Scientist: The surface this binder covers is a patch of helices and loops, mixing aromatic, aliphatic and charged side chains, on a gamma-glutamylcyclotransferase family protein from Verrucomicrobiota.

The target sequence is: MLIFVYGTLKRDGSNHHWMQGQKFVAEASTEPHYRLYELEGYPGMVSTSDGLSIQGEVWEVDAAGLHRLDLLEDTASGEYVRERLPMQPPFDTQHVEGYRYLLPIDGKKDLGDNWLIDRPF

The starting design, a 69-residue minibinder, is: MSEEERAEVARFLREFLEVVLAKAPPSARPRIRRKGEHIIEDAYEHNARLLEYAFLFLLNALRGGGIGN

The two are predicted to dock like this:
Amino acid sequence: MLIFVYGTLKRDGSNHHWMQGQKFVAEASTEPHYRLYELEGYPGMVSTSDGLSIQGEVWEVDAAGLHRLDLLEDTASGEYVRERLPMQPPFDTQHVEGYRYLLPIDGKKDLGDNWLIDRPF
Amino acid sequence: MSEEERAEVARFLREFLEVVLAKAPPSARPRIRRKGEHIIEDAYEHNARLLEYAFLFLLNALRGGGIGN
């Protein structure tokens, strides 16, 4: 399955080891429907009407990898939902999923369209 | 890995989780506990390789790293 990652799972990110054994496909961006918010060391992608194209990476992820990612993102408790994302070319004709943040973002910092990997631990 | 070995590692990871929580910012503790408990339990039930991911989750959280995407 093609998965879009935009935060700590990206290459050089603090959680990139969760992508071990998965296949990098390309750098990519979403359609302009989202913004990133700071969640104390990781980002949440939120749908919004004044949205931006989120910058990130598309990976080919197997069933075991997908199970691990759903654990990290805590989809069972509703922190994130994994859903199909509208993507910019060349992924605009492919089924790509990613993690949209579902919890409140009141008071969280708006990061715009990109998560910076050089953030301190 | 034997059932006894998995149980020993899971017990260690739950103790490690409490150390991580004690050092975490209070605002982050509920998320860290919820994710940590789910990851440790899933790893215990399924496979020793998942125990490695549970350990690495806790180590990253201890360092103040992000616990999500």

How do the two fit together?

Colleague: Every structure and binding effect we discuss is computed, and none is measured. The binder's second helix runs past the target's acidic E40, D74 and E79. Its third helix lies against the target's H17, W18, R68 and L72, and its C-terminal loop reaches toward the target's Y6, T8 and L9. Each round makes an edit to the best design so far and is judged against that design.

Scientist: The opening round is R31Y, in the binder's second helix. What is your best estimate: does it strengthen, weaken or preserve binding?

Colleague: Weakens it greatly, by this estimate. R31 forms a salt bridge with the target's E40 and hydrogen bonds to its Y42 and L39 backbone. With tyrosine, the binder cannot be placed reliably. A rigid, neutral ring may be a poor substitute for a flexible positive side chain beside this acidic surface.

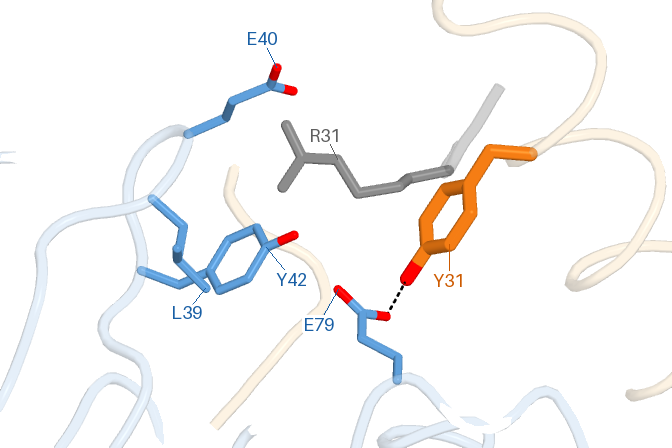
R31Y near L39, E40, Y42 and E79, with the old side chain gray, the new one orange and the target's residues blue. Dashes in these pictures mark polar contacts in a single prediction; the description keeps to bonds found in a majority of the models.

Scientist: Would F57M, in the third helix, be a step backward for this binder?

Colleague: Yes, predicted binding worsens sharply. F57 rests against the target's W18 and L72, and the methionine version has no dependable bound arrangement. Methionine is also hydrophobic, so I suspect the ring's size and shape matter.

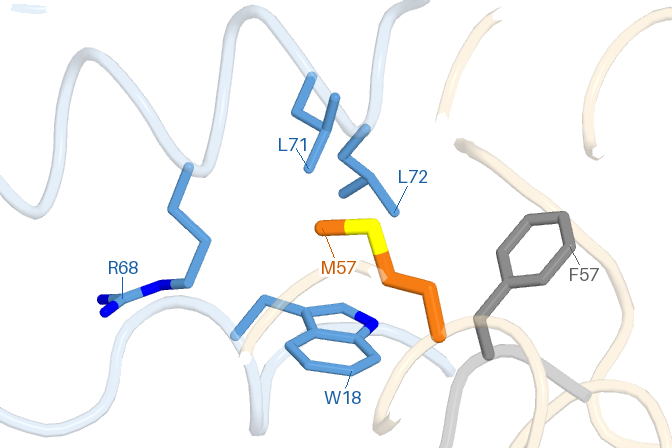
F57M beside the target's W18, R68, L71 and L72.

Scientist: Which direction does binding move with R31K?

Colleague: Nowhere much; the prediction stays flat. Lysine keeps a hydrogen bond to the target's Y42, adds one to its Y101, and moves the salt bridge from its E40 to E79. The binder's S27 also loses its bond to target E40. Set beside tyrosine, this suggests that a flexible positive charge matters more than which acid it meets. Arginine stays.

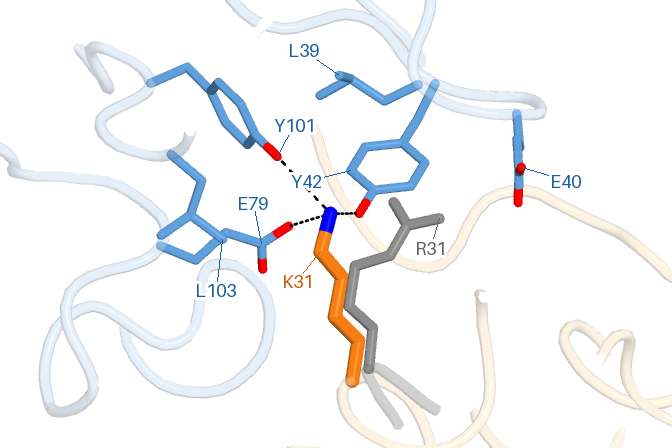
R31K among the target's E40, Y42, E79 and Y101.

Scientist: Could you estimate whether F57L strengthens, weakens or preserves binding?

Colleague: Weakens it severely, by this estimate. No trustworthy complex emerges to show what replaces phenylalanine's packing against the target's W18 and L72. With both leucine and methionine falling short, hydrophobicity alone seems insufficient here.

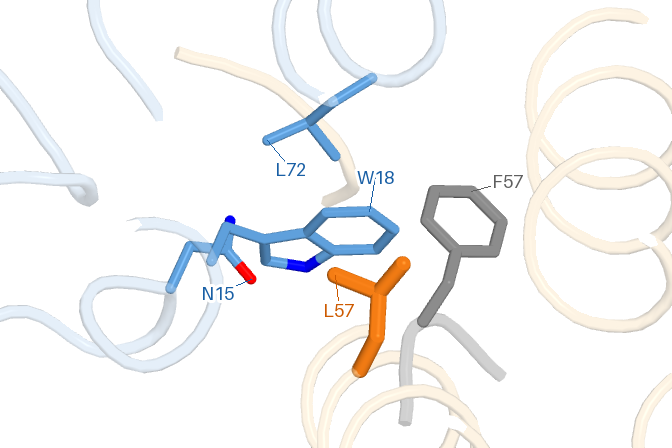
F57L with the target's N15, W18 and L72.

Scientist: Would N69Q, at the binder's C terminus, be a step backward?

Colleague: No, a predicted step forward. Asparagine touches the target's Y6, L9, E73 and Y80. Glutamine gives up packing with E73 and Y80 but reaches the target's V5 and hydrogen bonds to its Y6 backbone, while the main chain stays bonded to target T8 and E73. The extra methylene probably brings the amide within reach of a partner. This becomes the best design so far.

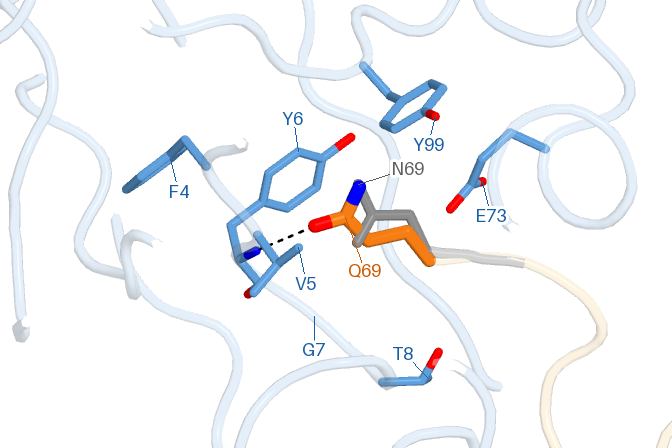
N69Q among the target's V5, Y6, T8 and E73.

Scientist: Which way does binding move with N60H, in the third helix?

Colleague: It stays about level in the prediction. A hydrogen bond to the target's N15 gives way to packing against its S14, and the binder's I39 loses contact with target L71. The changes may roughly cancel, and N60 is retained.

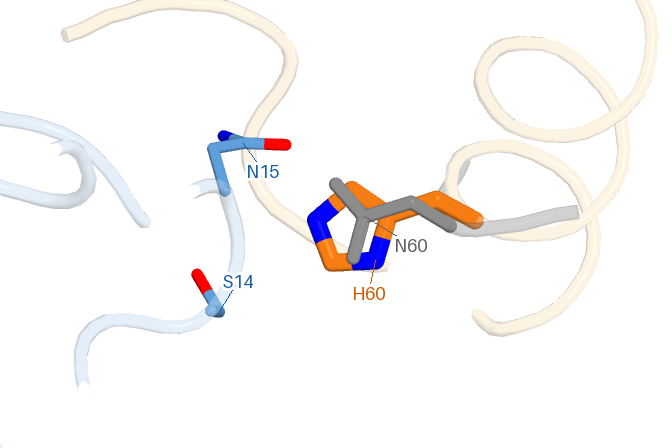
N60H next to the target's S14 and N15.

Scientist: What is your estimate for G66N, in the C-terminal loop: stronger, weaker or unchanged binding?

Colleague: Weaker, by this estimate. The backbone bond to the target's N15 survives, and asparagine adds a hydrogen bond to its S14. Elsewhere the binder's R34 and Y53 gain packing, while its F57 parts from target W18. These contacts don't clearly explain the decline. Perhaps the loop needs backbone angles that glycine adopts most easily.

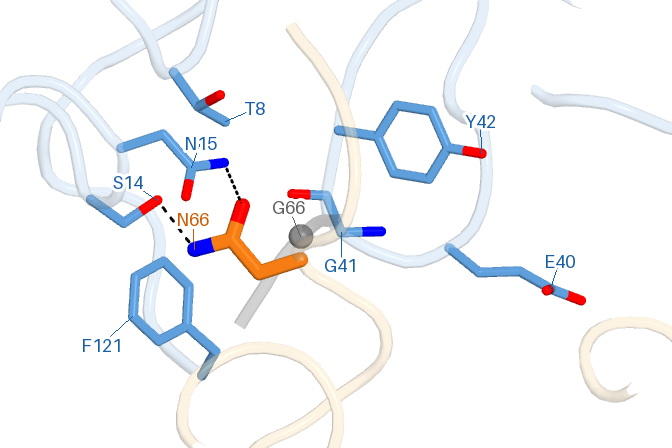
G66N near the target's T8, S14, N15 and Y42.

Scientist: Would G68A, in the same loop, set the binder back?

Colleague: Yes, modelled binding worsens. Alanine keeps glycine's backbone bonds to the target's T8 and N15 and adds contact with its Y42 and Y80, though the binder's I39 separates from target L71. Accommodating even a methyl group here may cost more than the packing returns.

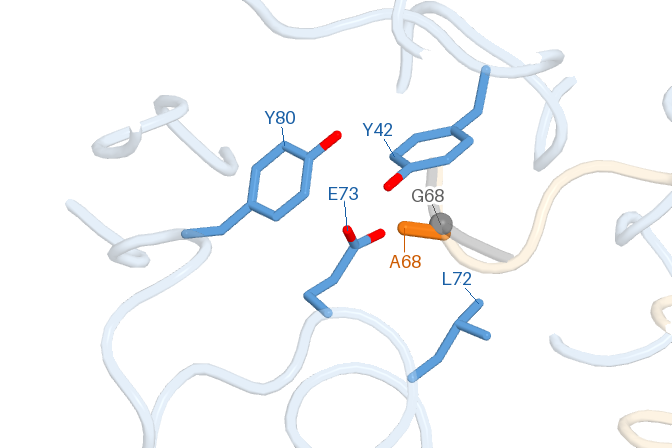
G68A beside the target's Y42, L72, E73 and Y80.

Scientist: This round brings A28L, in the second helix. Which direction does binding move?

Colleague: Upward, as computed. Alanine only grazes the target's E40, whereas leucine settles against it, plausibly covering the nonpolar stretch of the glutamate side chain. The binder's R34 also gains packing with target S77, and its G65 a backbone bond to target S14, although its F57 loses touch with target W18. A28L joins N69Q in the best design so far.

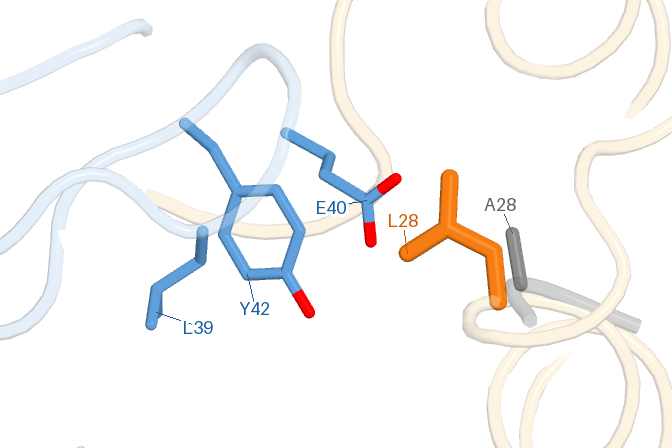
A28L with the target's L39, E40 and Y42.

Scientist: Do you expect G66P to strengthen, weaken or preserve binding?

Colleague: I expect it to weaken binding a great deal. Proline keeps the backbone bond to the target's N15 and adds contact with its T8, S14 and Y42. However, the binder's R34, L56 and N60 lose their respective contacts with target S77, H17 and N15. Proline's ring restricts the backbone, which may force a loop shape that unsettles the helices too.

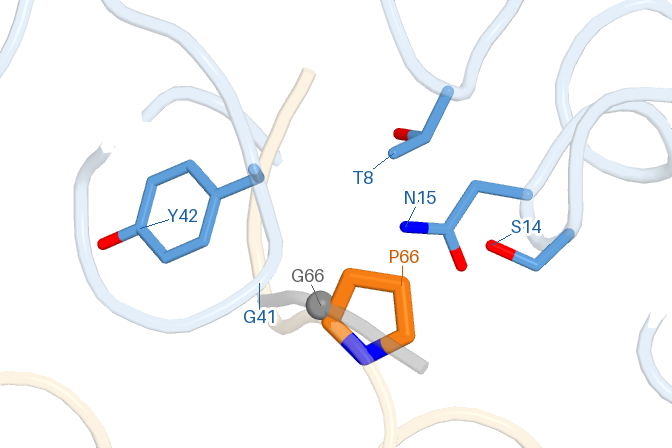
G66P among the target's T8, S14, N15 and Y42.

Scientist: Is L56M, in the third helix, a step backward?

Colleague: No, the prediction is more like standing still. Either side chain leans on the target's H17, which the binder's Y53 now touches as well. This spot appears content with either medium-sized hydrophobic residue. The edit is not carried forward.

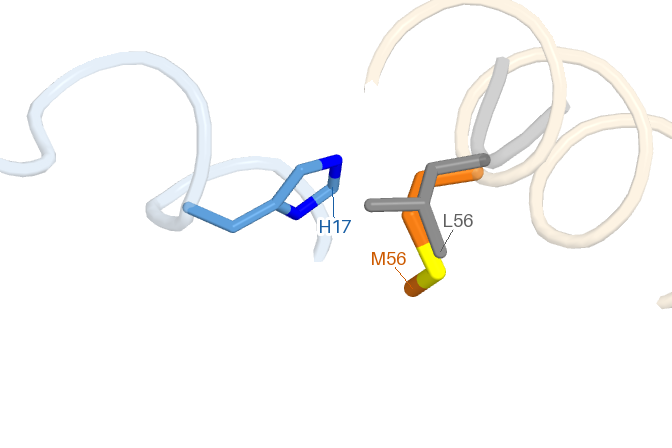
L56M beside the target's H17.

Scientist: Where does binding go with G68F?

Colleague: Steeply downward, in the prediction. The backbone bonds persist, and the ring meets the target's Y42, E73, D74 and Y80. Meanwhile the binder's R31 loses its salt bridge to target E40 and its hydrogen bond to target Y42. As with alanine, I infer that a side chain is hard to accommodate, and this one is much bulkier.

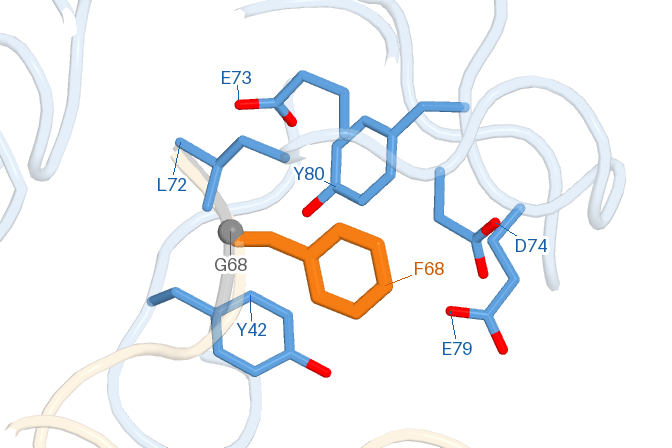
G68F among the target's Y42, E73, D74 and Y80.

Scientist: Could you give me your best estimate of what K35Y, in the second helix, does to binding?

Colleague: Weakens it drastically, by this estimate. K35 pairs with the target's E79, lies along its D74 and hydrogen bonds to its L72 backbone. The tyrosine version yields no convincing placement. Those acids and a backbone carbonyl likely call for a positive group, which tyrosine cannot supply.

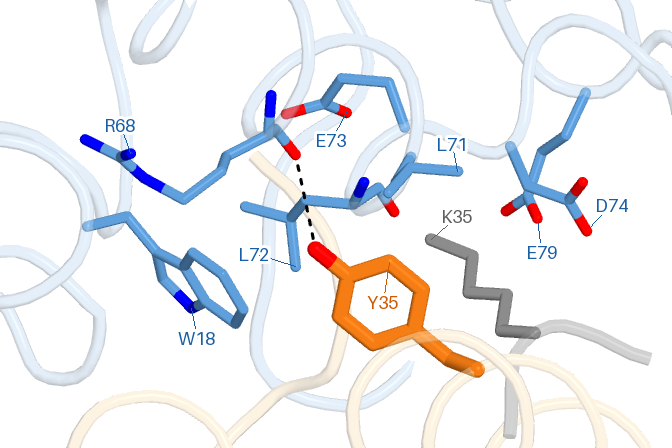
K35Y near the target's L72, D74 and E79.

Scientist: Would S27M, earlier in that helix, be a step backward?

Colleague: No, computed binding holds about steady. Serine's hydrogen bond to the target's E40 is replaced by packing against its E40 and K108, and the binder's R31 loses its salt bridge. The new packing may just offset the polar losses. S27 stays.

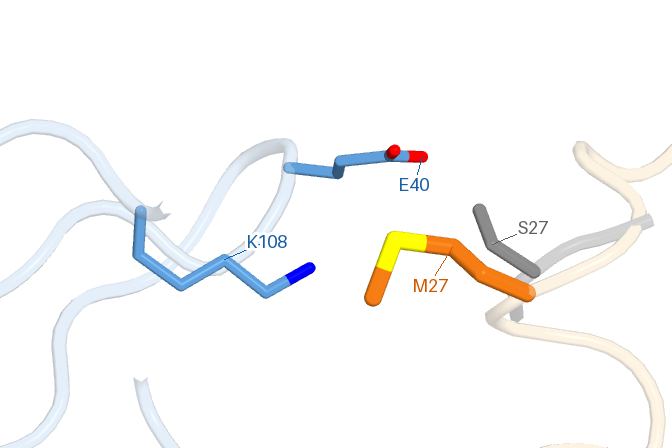
S27M with the target's E40 and K108.

Scientist: Which direction does binding take with G66S?

Colleague: Far downward, as modelled. Serine keeps the backbone bond to the target's N15, touches its T8, and hydrogen bonds to its S14 and G41 backbone, while the binder's G65 loses its bond to target S14. The contacts hardly account for so large a drop. Asparagine, proline and serine all fare poorly, which points toward glycine's conformational freedom.

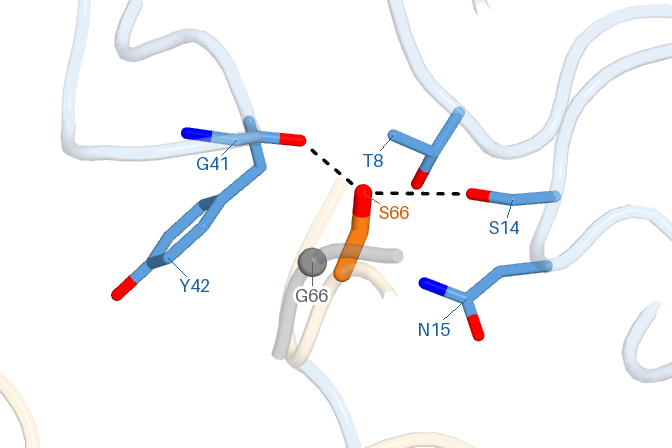
G66S near the target's T8, S14, N15 and G41.

Scientist: By your estimate, does Q69Y strengthen, weaken or preserve binding?

Colleague: It is predicted to weaken it greatly. Tyrosine keeps the main-chain bonds, adds packing with the target's E73, Y80 and Y99, and hydrogen bonds to the backbone of target F4 instead of Y6. That looks generous, so the contacts alone don't explain the result. The site may fit glutamine's slender amide but admit a rigid ring only with strain.

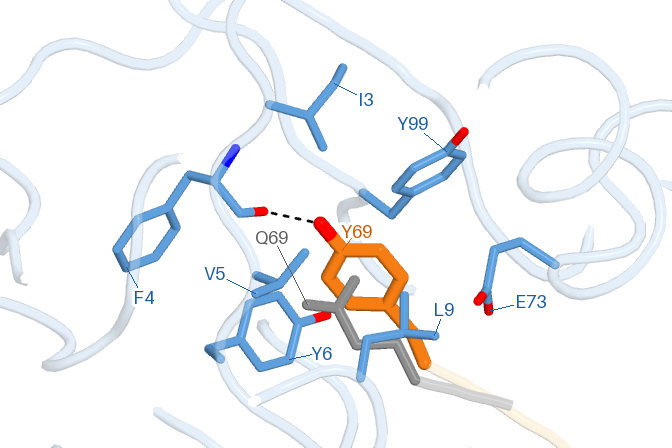
Q69Y among the target's F4, V5, Y6, L9, E73 and Y99.

Scientist: Would L28H be a step backward for this binder?

Colleague: Yes, expected binding worsens. Histidine still lies against the target's E40 and even hydrogen bonds to it. The binder's F57 regains target W18, but its G65 loses the bond to target S14. Since leucine outdoes both alanine and histidine, nonpolar bulk seems the better match, perhaps because a polar ring is costlier to take out of water.

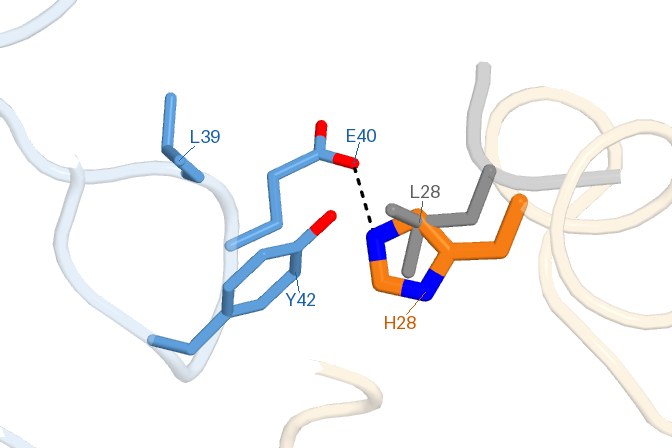
L28H beside the target's L39, E40 and Y42.

Scientist: Which way does binding move with G68M?

Colleague: Sharply downward, by the prediction. Methionine retains the backbone bonds and touches the target's Y42 and Y80, but the binder's R31 loses its salt bridge with target E40, and its I39 comes away from target L71. Even a flexible side chain apparently disturbs the fit here.

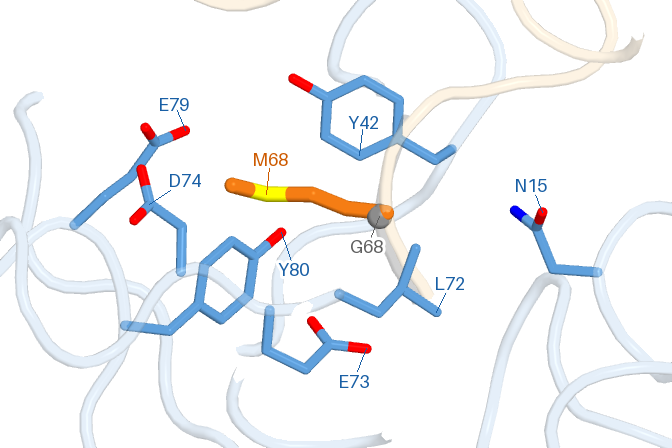
G68M near the target's N15, Y42 and Y80.

Scientist: So which design comes out best overall?

Colleague: The one carrying A28L and N69Q. It is predicted to bind far better than the starting design, and its interface is modelled with confidence.

Its sequence is: MSEEERAEVARFLREFLEVVLAKAPPSLRPRIRRKGEHIIEDAYEHNARLLEYAFLFLLNALRGGGIGQ

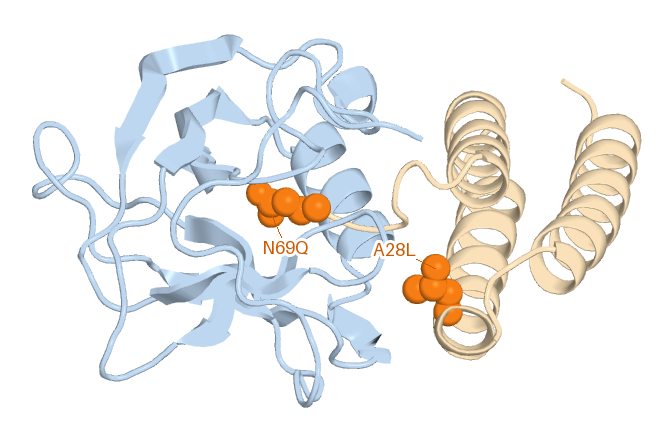
The whole final complex, with the target pale blue, the binder pale orange, and the side chains changed by A28L and N69Q as orange spheres.

Scientist: What does this target want from a binder, then?

Colleague: The predictions favor positive, flexible side chains on the second helix, facing the target's E40, D74 and E79: arginine or lysine at binder position 31, and lysine at 35. Nearby, they prefer leucine at 28. On the third helix they favor phenylalanine at 57, against the target's L72. Its contact with target W18 seems dispensable, since the best design lacks it.

In the binder's tail, they favor glycines at 66 and 68, whose backbones bond to the target's loop at N15 and T8, and glutamine at 69, whose amide reaches the target's Y6 backbone. Binder positions 27, 56 and 60 each tolerate the one alternative tried.

The predictions argue against tyrosine at 31, 35 or 69, histidine at 28, leucine or methionine at 57, and replacing G66 or G68. Every replacement of those glycines adds local contacts yet lowers predicted binding, so touching more of this target is not enough reason to keep an edit.